The target is magnesium chelatase from Diaphorobacter sp. HDW4B, in a sequence that may be only one domain of it, and the binder is an 80-residue minibinder.

Target sequence: MLDCSSSMVTGGGLARAKGVLLDLFREAYQQREHVALICFGGEGVQLRLAPCKASAWSDDWVEPIGGGGGTPLAQALENASNLLAAHGGPAMQGWLWLLTDARTREVPPKPSHADEIRVLDFESGVVRLGRVSSLAKDWGVDCLTL
Starting binder, the first reference: GPEAQARLDARLFRLLKRIHRGDQQKFFDAARRVEEGRRRGAPDEEMSFLTLDLEIAAANLRNATLAVQRVEGRMARAQQ

Predicted complex (target, then binder):
Amino acid sequence: MLDCSSSMVTGGGLARAKGVLLDLFREAYQQREHVALICFGGEGVQLRLAPCKASAWSDDWVEPIGGGGGTPLAQALENASNLLAAHGGPAMQGWLWLLTDARTREVPPKPSHADEIRVLDFESGVVRLGRVSSLAKDWGVDCLTL
Amino acid sequence: GPEAQARLDARLFRLLKRIHRGDQQKFFDAARRVEEGRRRGAPDEEMSFLTLDLEIAAANLRNATLAVQRVEGRMARAQQ
Repeated sequence: MLDCSSSMVTGGGLARAKGVLLDLFREAYQQREHVALICFGGEGVQLRLAPCKASAWSDDWVEPIGGGGGTPLAQALENASNLLAAHGGPAMQGWLWLLTDARTREVPPKPSHADEIRVLDFESGVVRLGRVSSLAKDWGVDCLTL
Repeated sequence: GPEAQARLDARLFRLLKRIHRGDQQKFFDAARRVEEGRRRGAPDEEMSFLTLDLEIAAANLRNATLAVQRVEGRMARAQQ
């Protein structure tokens, strides 16, 4: 899941998150895994990449991903949970990666149907609000600042 | 479960090591641009931009370094 909100754009977090996303896809490709991409921002929640085998995608694939507007985090998490429920199986683990600065007043519950959740914090600026860490703490999941 | 967490930490470690290498390169490149700008007497406006880019690169490198150390330490404890 990739946060494409205006704060991600203006803080430089979106450009950095795109690089991290390519590295996640590289690892998934090497491990012969399936991936999907949900982008969320001012234009709402978009399934940018439907579930498929990971490929060796380049910078050219992520570069067109633009941003702006608000942060529909709760709706994005619901859509991600539904996607994992629809495309999971008894022999498959569903991993959820959330790349966000969490610049929202929403306090969504922990998403269901994910076996593992990792939150990557892209919050920038002089005064950090720590909202990503608070969200991850409420869910009891790991959070890494990048 | 514990096996899934170990696999995911190994994944995170490889990811973070790549990010860390990239951040090191960006930091050295940004530092070089500041030094070159100083040497040729670049305008104050340009020097402010180059200095800001170096500060961002340094912050990114620090974050990646701490993230690598955290996951590496977690993996080491899990092997005991």

Both the structures and the binding effects described here are computed, not measured, and could be wrong.

The first mutant carries N63E and R70E, both on the binder's second helix. In the reference, binder Asn63 packs against target Thr145 and Leu146. Binder Arg70 forms a salt bridge with target Asp142, hydrogen-bonds through its side chain to the backbone of Cys143, and lies against Leu144. The double mutant is a poorer predicted binder, so the reference stays. Glu63 keeps only Leu146, and Glu70 keeps only Leu144. A likely reason is charge: Glu70 cannot pair with Asp142 as arginine does, though the two substitutions are not separated here.

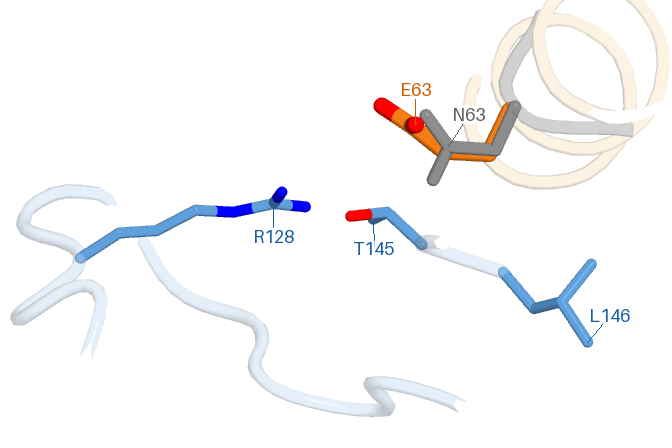
Close-up of N63E, with the old side chain in gray, the new one in orange and target residues Arg128, Thr145 and Leu146 in blue. The close-ups each come from a single predicted structure, whose polar contacts are dashed; the text follows the consensus of the predictions, so the two can differ.

The next mutant combines L8Y, N63D and R70E. Leu8, on the binder's first helix, packs against target Trp95, Trp97, Glu116 and Arg118; Asn63 and Arg70 have the contacts already described. The calculation strongly disfavors this combination, and the reference is unchanged. Tyr8 keeps only Trp95, Asp63 still reaches Thr145 and Leu146, and Glu70 has no steady contact with the target. Nearby, binder Val71 also loses Leu144. The lost Arg70 interactions probably contribute, but the share due to each substitution is unknown.

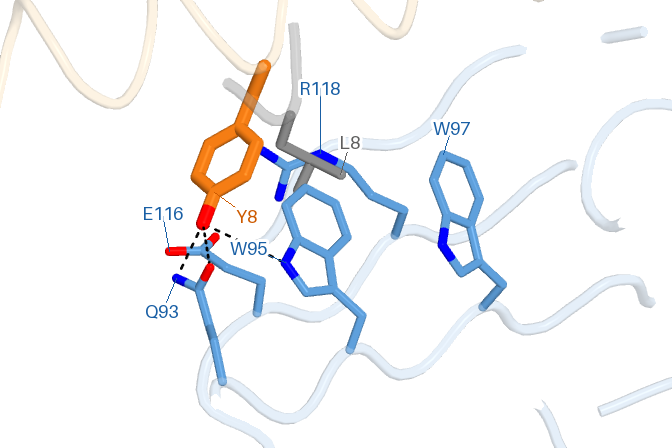
Close-up of L8Y with target residues Gln93, Trp95, Trp97, Glu116 and Arg118.

A4E, D9N and A67L come together in the following mutant. On the first helix, binder Ala4 packs against target Glu116, while Asp9 is only marginally in reach of Arg118. On the second helix, Ala67 has slight contact with Leu144, Thr145 and Leu146. The triple mutant is predicted to destabilize the complex by a large margin and is not carried forward. Glu4 now lies against Gln93 and Glu116, Asn9 has no steady contact, and Leu67 gains nothing over alanine. Binder Gln5 picks up hydrogen bonds to Glu116 and Arg118, but Ile19 loses Val20 and Asn60 loses Arg16. One plausible contributor is the placing of a second negative charge, Glu4, beside Glu116.

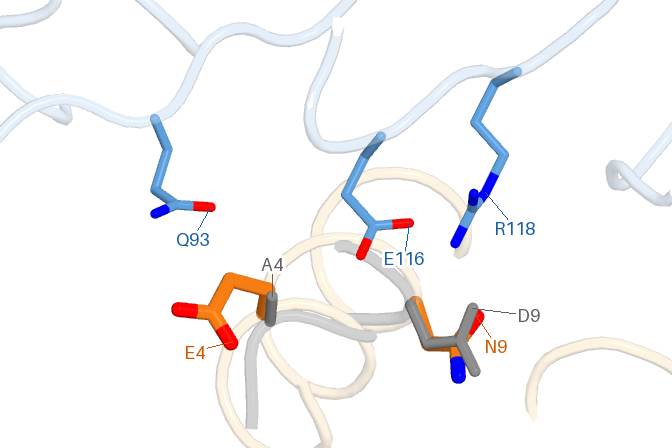
Close-up of A4E and D9N with target residues Gln93, Glu116 and Arg118.

I19L is a single substitution on the first helix, where binder Ile19 packs against target Val20. The mutant is a better predicted binder and becomes the new reference, so Leu19 is carried forward. Leu19 packs against Arg16 and Leu146, while binder Leu15 now covers Val20 and the backbone of Asn60 hydrogen-bonds to Arg16. Isoleucine and leucine are equally greasy, so the difference probably lies in shape: leucine's branching seems to suit this patch better.

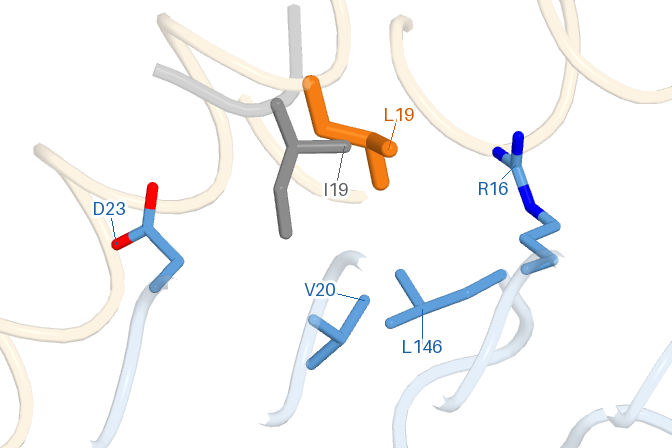
Close-up of I19L with target residues Arg16, Val20, Asp23 and Leu146.

A58S changes a second-helix residue of the binder that has no steady contact with the target. The mutant is predicted to bind about as well as the reference, which stays as it is. Ser58 makes no steady contact either. A small side chain replacing another small one away from the interface would be expected to matter little.

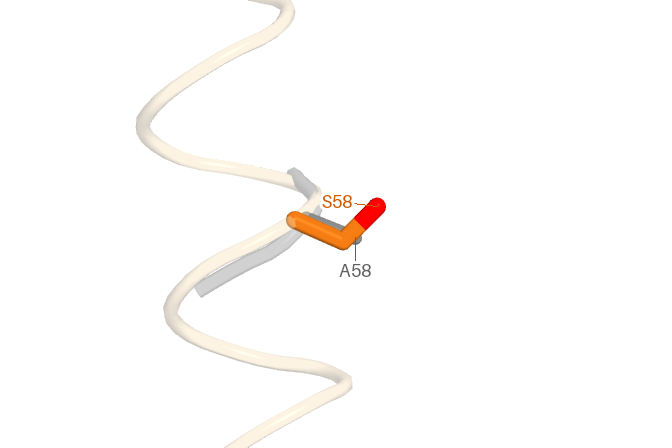
Close-up of A58S, where no target residue is close enough to be drawn.

R11N lies in the middle of the first helix's binding face. Binder Arg11 packs against target Glu27 and Trp95 and forms a salt bridge with Glu33. Losing it is predicted to destabilize the complex severely, and the substitution is dropped. The model no longer places the binder reliably, so there are no new contacts to interpret. Asparagine is shorter and uncharged, and so cannot replace arginine's salt bridge; that probably explains much of the effect.

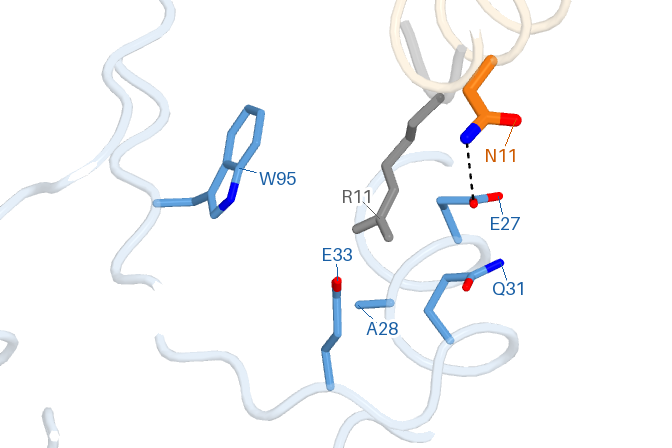
Close-up of R11N with target residues Glu27, Ala28, Gln31, Glu33 and Trp95.

L15Y swaps an aliphatic side chain for an aromatic one on the first helix. Binder Leu15 packs against target Val20, Asp23 and Leu24. The mutant is a far poorer predicted binder, and Leu15 is retained. Tyr15 touches the same three residues, so the contact list does not explain the result. Tyrosine's greater bulk may fit badly here, but that is only an inference.

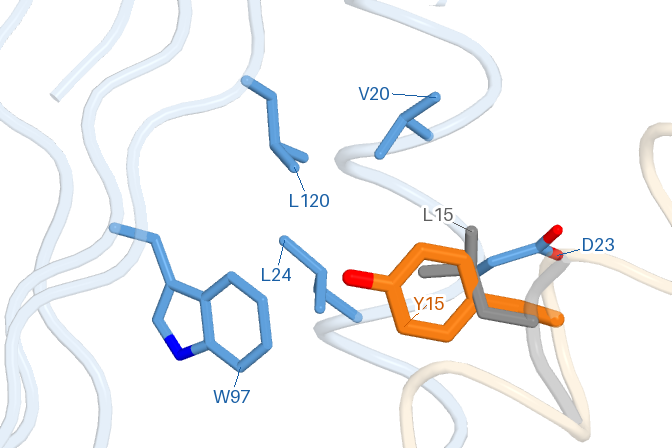
Close-up of L15Y with target residues Val20, Asp23, Leu24, Trp97 and Leu120.

R11D and L15I are then made together. They replace Arg11, with its Glu33 salt bridge and its packing on Glu27 and Trp95, and Leu15, with its contacts to Val20, Asp23 and Leu24. This pair is heavily disfavored by the calculation, and the reference does not change. As with R11N, the binding pose becomes unreliable and neither new side chain can be assigned contacts. Asp11 would bring negative charge towards Glu27 and Glu33, a likely source of repulsion. Since R11N alone is also strongly disfavored, the pair says little about Ile15.

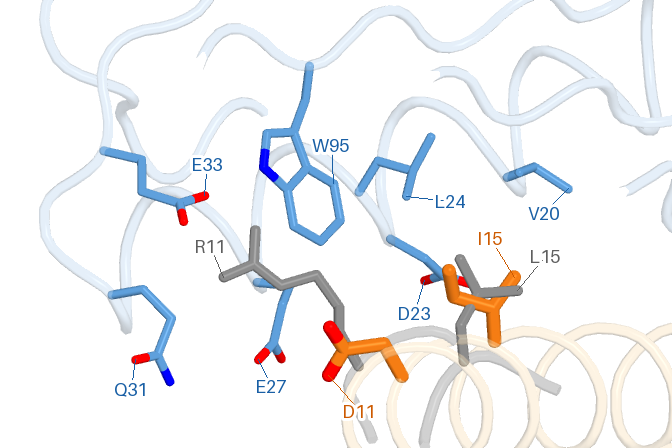
Close-up of L15I and R11D with target residues Val20, Asp23, Leu24, Glu27, Gln31, Glu33 and Trp95.

L8I and I56T form the next mutant. Binder Leu8 packs against target Trp95, Trp97, Glu116 and Arg118, whereas Ile56, on the second helix, has no steady contact with the target. The pair is favored by the calculation, and both substitutions enter the new reference. Ile8 keeps all four of leucine's contacts, and Thr56 remains without any. Binder Gln5 gains a hydrogen bond to Arg118, and binder Arg74 no longer sits close to that like-charged residue. These small shifts may help, but the contacts do not show which substitution matters.

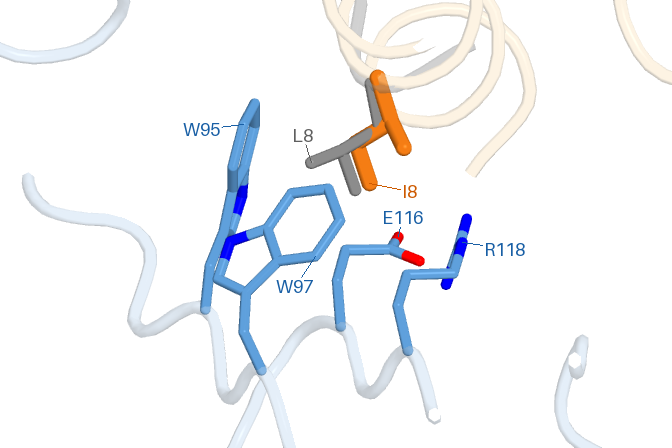
Close-up of L8I with target residues Trp95, Trp97, Glu116 and Arg118.

D23S, A67R and V71F are tested as a set. Binder Asp23, on the first helix, forms a salt bridge with target Arg16. On the second helix, Ala67 has only slight contact with Thr145 and Leu146, and Val71 packs against Leu144. The set is a much poorer predicted binder, and the reference holds. Arg67 does gain contacts, hydrogen-bonding through its side chain to the backbone of Thr145 and Leu146 and packing on Leu146. Against that, Ser23 loses Arg16, Phe71 has only a marginal hold on Leu144, and Leu19 no longer packs against Arg16. The missing Asp23 salt bridge may be part of the cost, but the three effects cannot be separated.

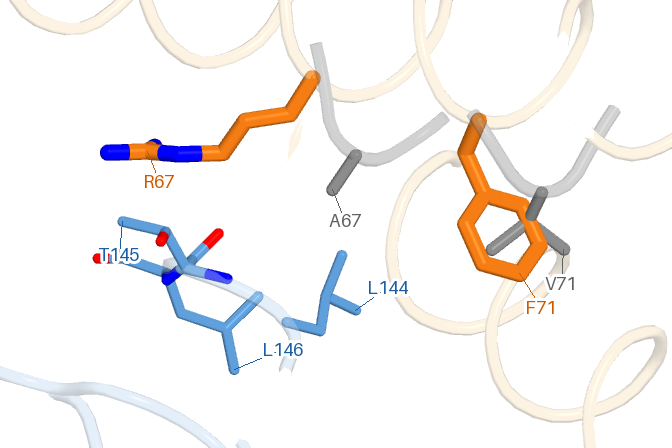
Close-up of A67R and V71F with target residues Leu144, Thr145 and Leu146.

G1W, Q5D and N63L come next. The backbone of binder Gly1 hydrogen-bonds to target Glu116, Gln5 hydrogen-bonds to Arg118, and Asn63 packs against Thr145 and Leu146. Together the substitutions are predicted to destabilize the complex strongly, and none is kept. Trp1 has no steady contact, Asp5 lies near the like-charged Glu116, and Leu63 touches the same residues as asparagine. Binder Asp9 gains a salt bridge with Arg118, but Arg7 loses its salt bridge with Glu33. Repulsion between Asp5 and Glu116 is a reasonable partial explanation.

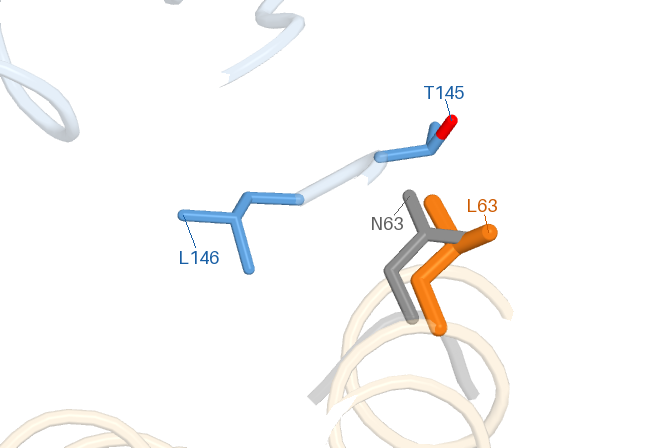
Close-up of N63L with target residues Thr145 and Leu146.

Three first-helix substitutions, A4P, R14Q and L19I, make up the following mutant. Binder Ala4 packs against target Glu116, Arg14 forms a salt bridge with Glu27, and Leu19 packs against Arg16, Val20 and Leu146. The calculation disfavors the mutant by a wide margin, leaving the reference in place. Pro4 has no steady contact and Gln14 is only marginally in reach of Glu27. Ile19 packs against Val20 and Asp23 but gives up Arg16 and Leu146. Gln14 lacks the charge needed to pair with Glu27, which may account for some of the loss.

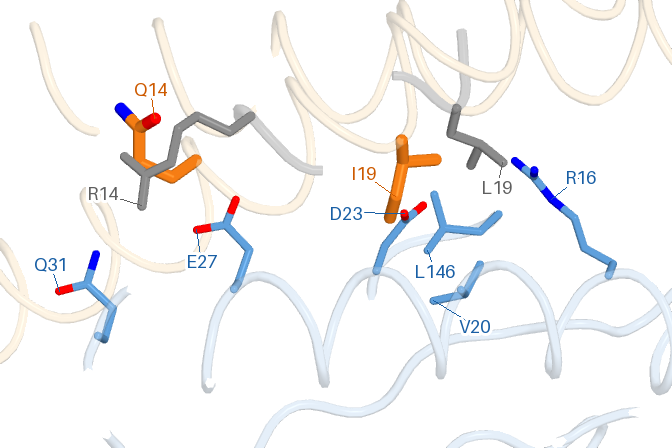
Close-up of L19I and R14Q with target residues Arg16, Val20, Asp23, Glu27, Gln31 and Leu146.

L19Q and N60Y alter neighbouring contacts from the two helices. Binder Leu19 packs against target Arg16, Val20 and Leu146; Asn60 also packs against Arg16, to which its backbone hydrogen-bonds. The double mutant is a poorer predicted binder and is set aside. Gln19 keeps only Val20, while Tyr60 still packs against Arg16 without the backbone hydrogen bond. New salt bridges from binder Asp9 to Arg118 and from Arg11 to Glu27 do not make up the difference. Polar glutamine is probably a weaker partner for Val20 and Leu146 than leucine, though N60Y may contribute too.

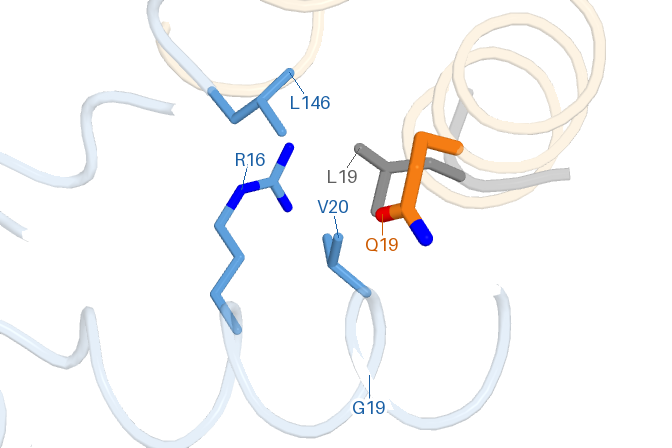
Close-up of L19Q with target residues Arg16, Gly19, Val20 and Leu146.

R18M replaces a charged first-helix residue. Binder Arg18 forms salt bridges with target Asp23 and Glu27, although it also sits close to the like-charged Arg26. The mutant is disfavored by the calculation, and Arg18 remains. Met18 has only slight contact with Asp23. At the far end of the interface, the hydrogen bonds of Gly1 and Gln5 and the Arg7 salt bridge also disappear. Methionine has no charge to offer Asp23 and Glu27, the likeliest local reason.

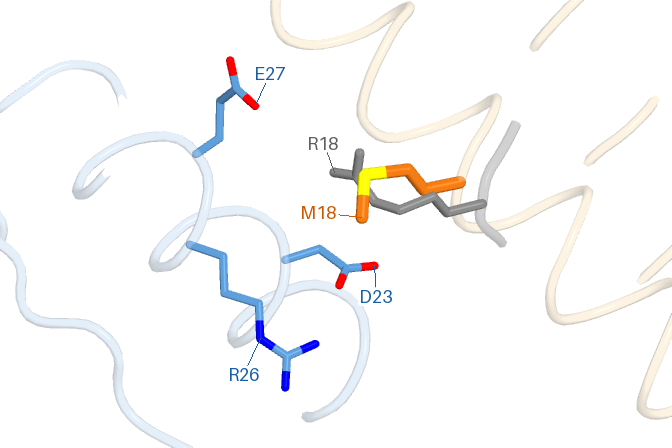
Close-up of R18M with target residues Asp23, Arg26 and Glu27.

R18L tests a different uncharged side chain at the same place, again removing Arg18's salt bridges with Asp23 and Glu27 and its closeness to Arg26. This mutant too is a poorer predicted binder than the reference, which is kept. Leu18 has slight contact with Asp23 and nothing more. Binder Arg11 gains a salt bridge with Glu27 and packs against Trp97, while the contacts of Gly1, Gln5 and Arg7 are lost as in R18M. An aliphatic side chain probably suits this acidic spot poorly.

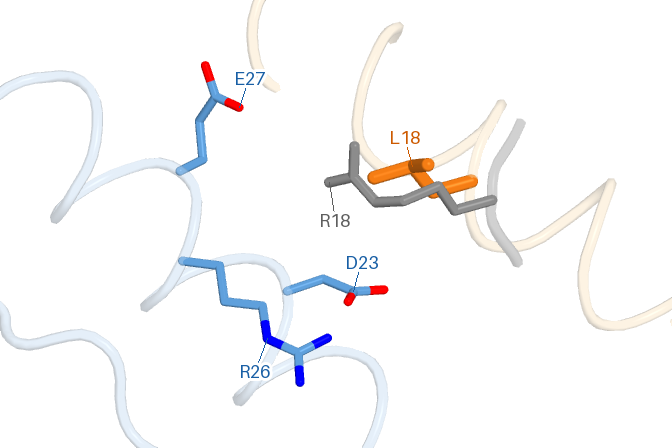
Close-up of R18L with target residues Asp23, Arg26 and Glu27.

A64E puts an acid on the second helix, where binder Ala64 has only slight contact with target Arg16. Despite its new charge, the mutant is predicted to destabilize the complex, and Ala64 stays. Glu64 does form a salt bridge with Arg16, but Leu19 loses its packing on both Arg16 and Val20, and Gln5 loses Arg118. The new charge pair seems to come at the expense of better packing nearby.

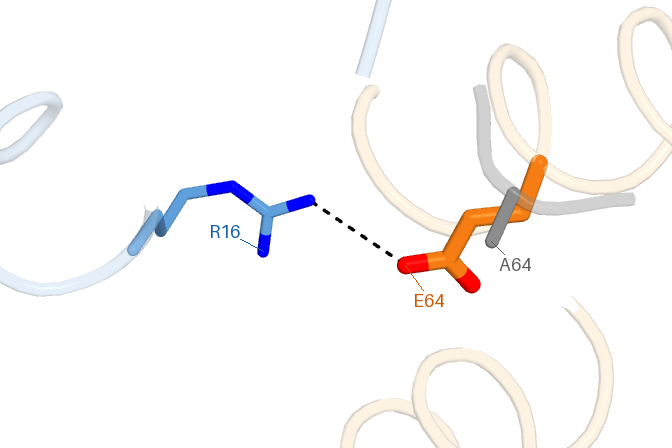
Close-up of A64E with target residue Arg16.

L15V, R18H and T51V are combined in the next mutant. Binder Leu15 packs against target Val20, Asp23 and Leu24, Arg18 forms salt bridges with Asp23 and Glu27, and Thr51, on the second helix, has no steady contact. The combination is a better predicted binder, so all three substitutions join the reference. Val15 packs only against Asp23, His18 hydrogen-bonds to Asp23 and packs on it, and Val51 remains without contact. Binder Leu16 now reaches Leu146. Unlike methionine or leucine, histidine retains a polar link to Asp23, which may help, but the gain cannot be assigned to one substitution.

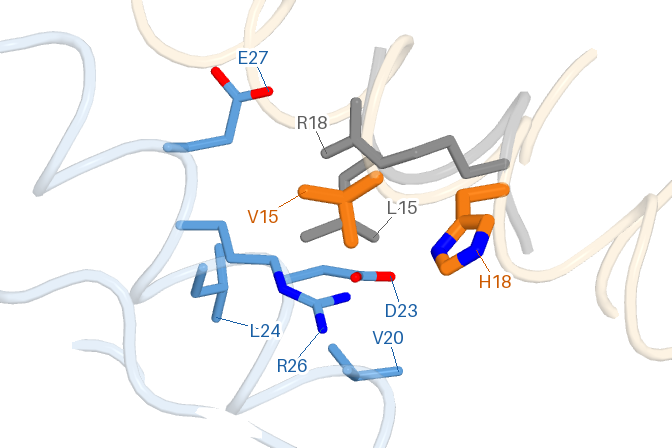
Close-up of L15V and R18H with target residues Val20, Asp23, Leu24, Arg26 and Glu27.

R14Q and H18F are made on this new reference. Binder Arg14 packs against target Glu27 and forms a salt bridge with it, while His18 hydrogen-bonds to Asp23 and packs on it. The pair is predicted to weaken the complex, and neither substitution is kept. Gln14 is left with slight contact to Glu27, and Phe18 packs against Asp23 without the hydrogen bond. Both changes remove a polar or charged link to an acidic residue, a plausible shared reason.

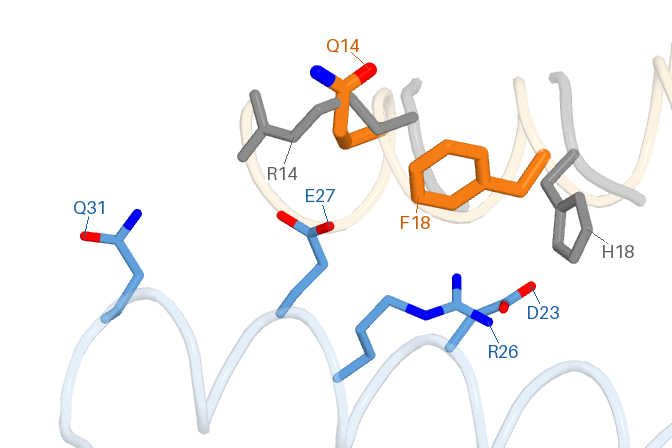
Close-up of H18F and R14Q with target residues Asp23, Arg26, Glu27 and Gln31.

I8Y and L19I revisit two first-helix positions. Binder Ile8 packs against target Trp95, Trp97, Glu116 and Arg118, and Leu19 packs against Arg16, Val20 and Leu146. The double mutant is a far poorer predicted binder, and the reference stands. Tyr8 gains a hydrogen bond to Trp95 but loses Trp97, while Ile19 keeps only Val20. The reduced hydrophobic contact at both positions probably outweighs the added hydrogen bond.

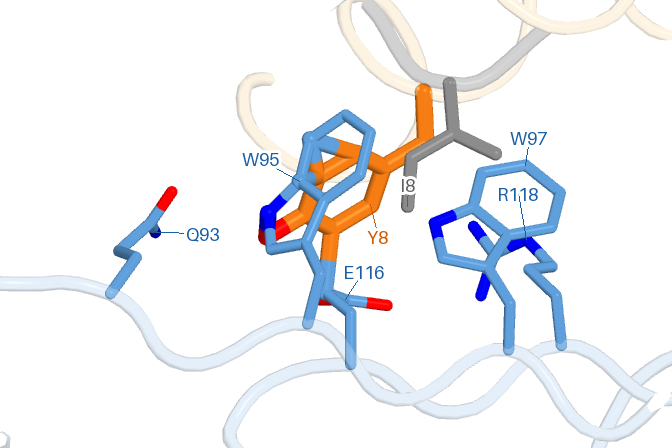
Close-up of I8Y with target residues Gln93, Trp95, Trp97, Glu116 and Arg118.

The overall best is therefore the mutant that introduced L15V, R18H and T51V, which also carries I19L, L8I and I56T. It is a far better predicted binder than the starting design.

Final binder: GPEAQARIDARLFRVLKHLHRGDQQKFFDAARRVEEGRRRGAPDEEMSFLVLDLETAAANLRNATLAVQRVEGRMARAQQ

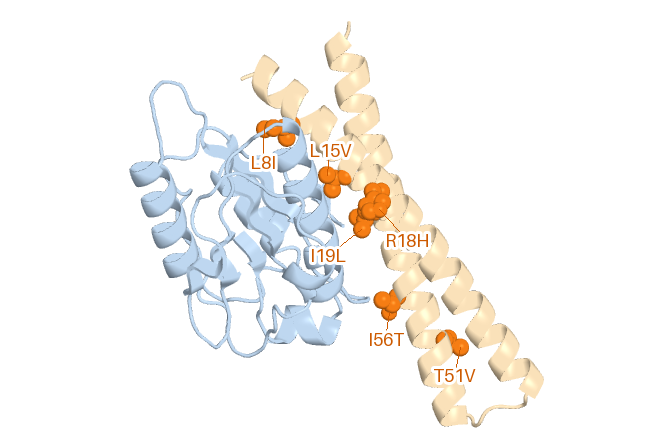
The whole final complex, with the target in pale blue, the binder in pale orange and the side chains that differ from the start as orange spheres.

For this target, the predictions favor a first helix that alternates greasy and basic contacts. Position 8 calls for an aliphatic side chain against Trp95 and Trp97: leucine and isoleucine both serve, while tyrosine appears only in strongly disfavored combinations. Position 19 favors leucine, which beats isoleucine in a direct comparison. Position 15 tolerates leucine or valine, but tyrosine alone is very costly.

The acidic patch formed by Asp23, Glu27 and Glu33 favors basic or polar partners. Arg11 is the clearest requirement, since asparagine alone is severely disfavored there. Arg14 also looks worth keeping, though glutamine was tried only alongside other changes. At position 18, arginine outperforms methionine and leucine, and histidine belongs to the best combination.

On the second helix, Arg70 seems valuable for its links to Asp142 and Cys143; glutamate fails there in both combinations tried. Val71 supplies packing on Leu144, and Asn60 and Asn63 complete the contacts with Arg16, Thr145 and Leu146. Near Glu116, the predictions advise against added acids at positions 4 and 5, although neither was tested alone. A64E carries a broader caution: a new salt bridge is a poor trade if it disturbs good packing.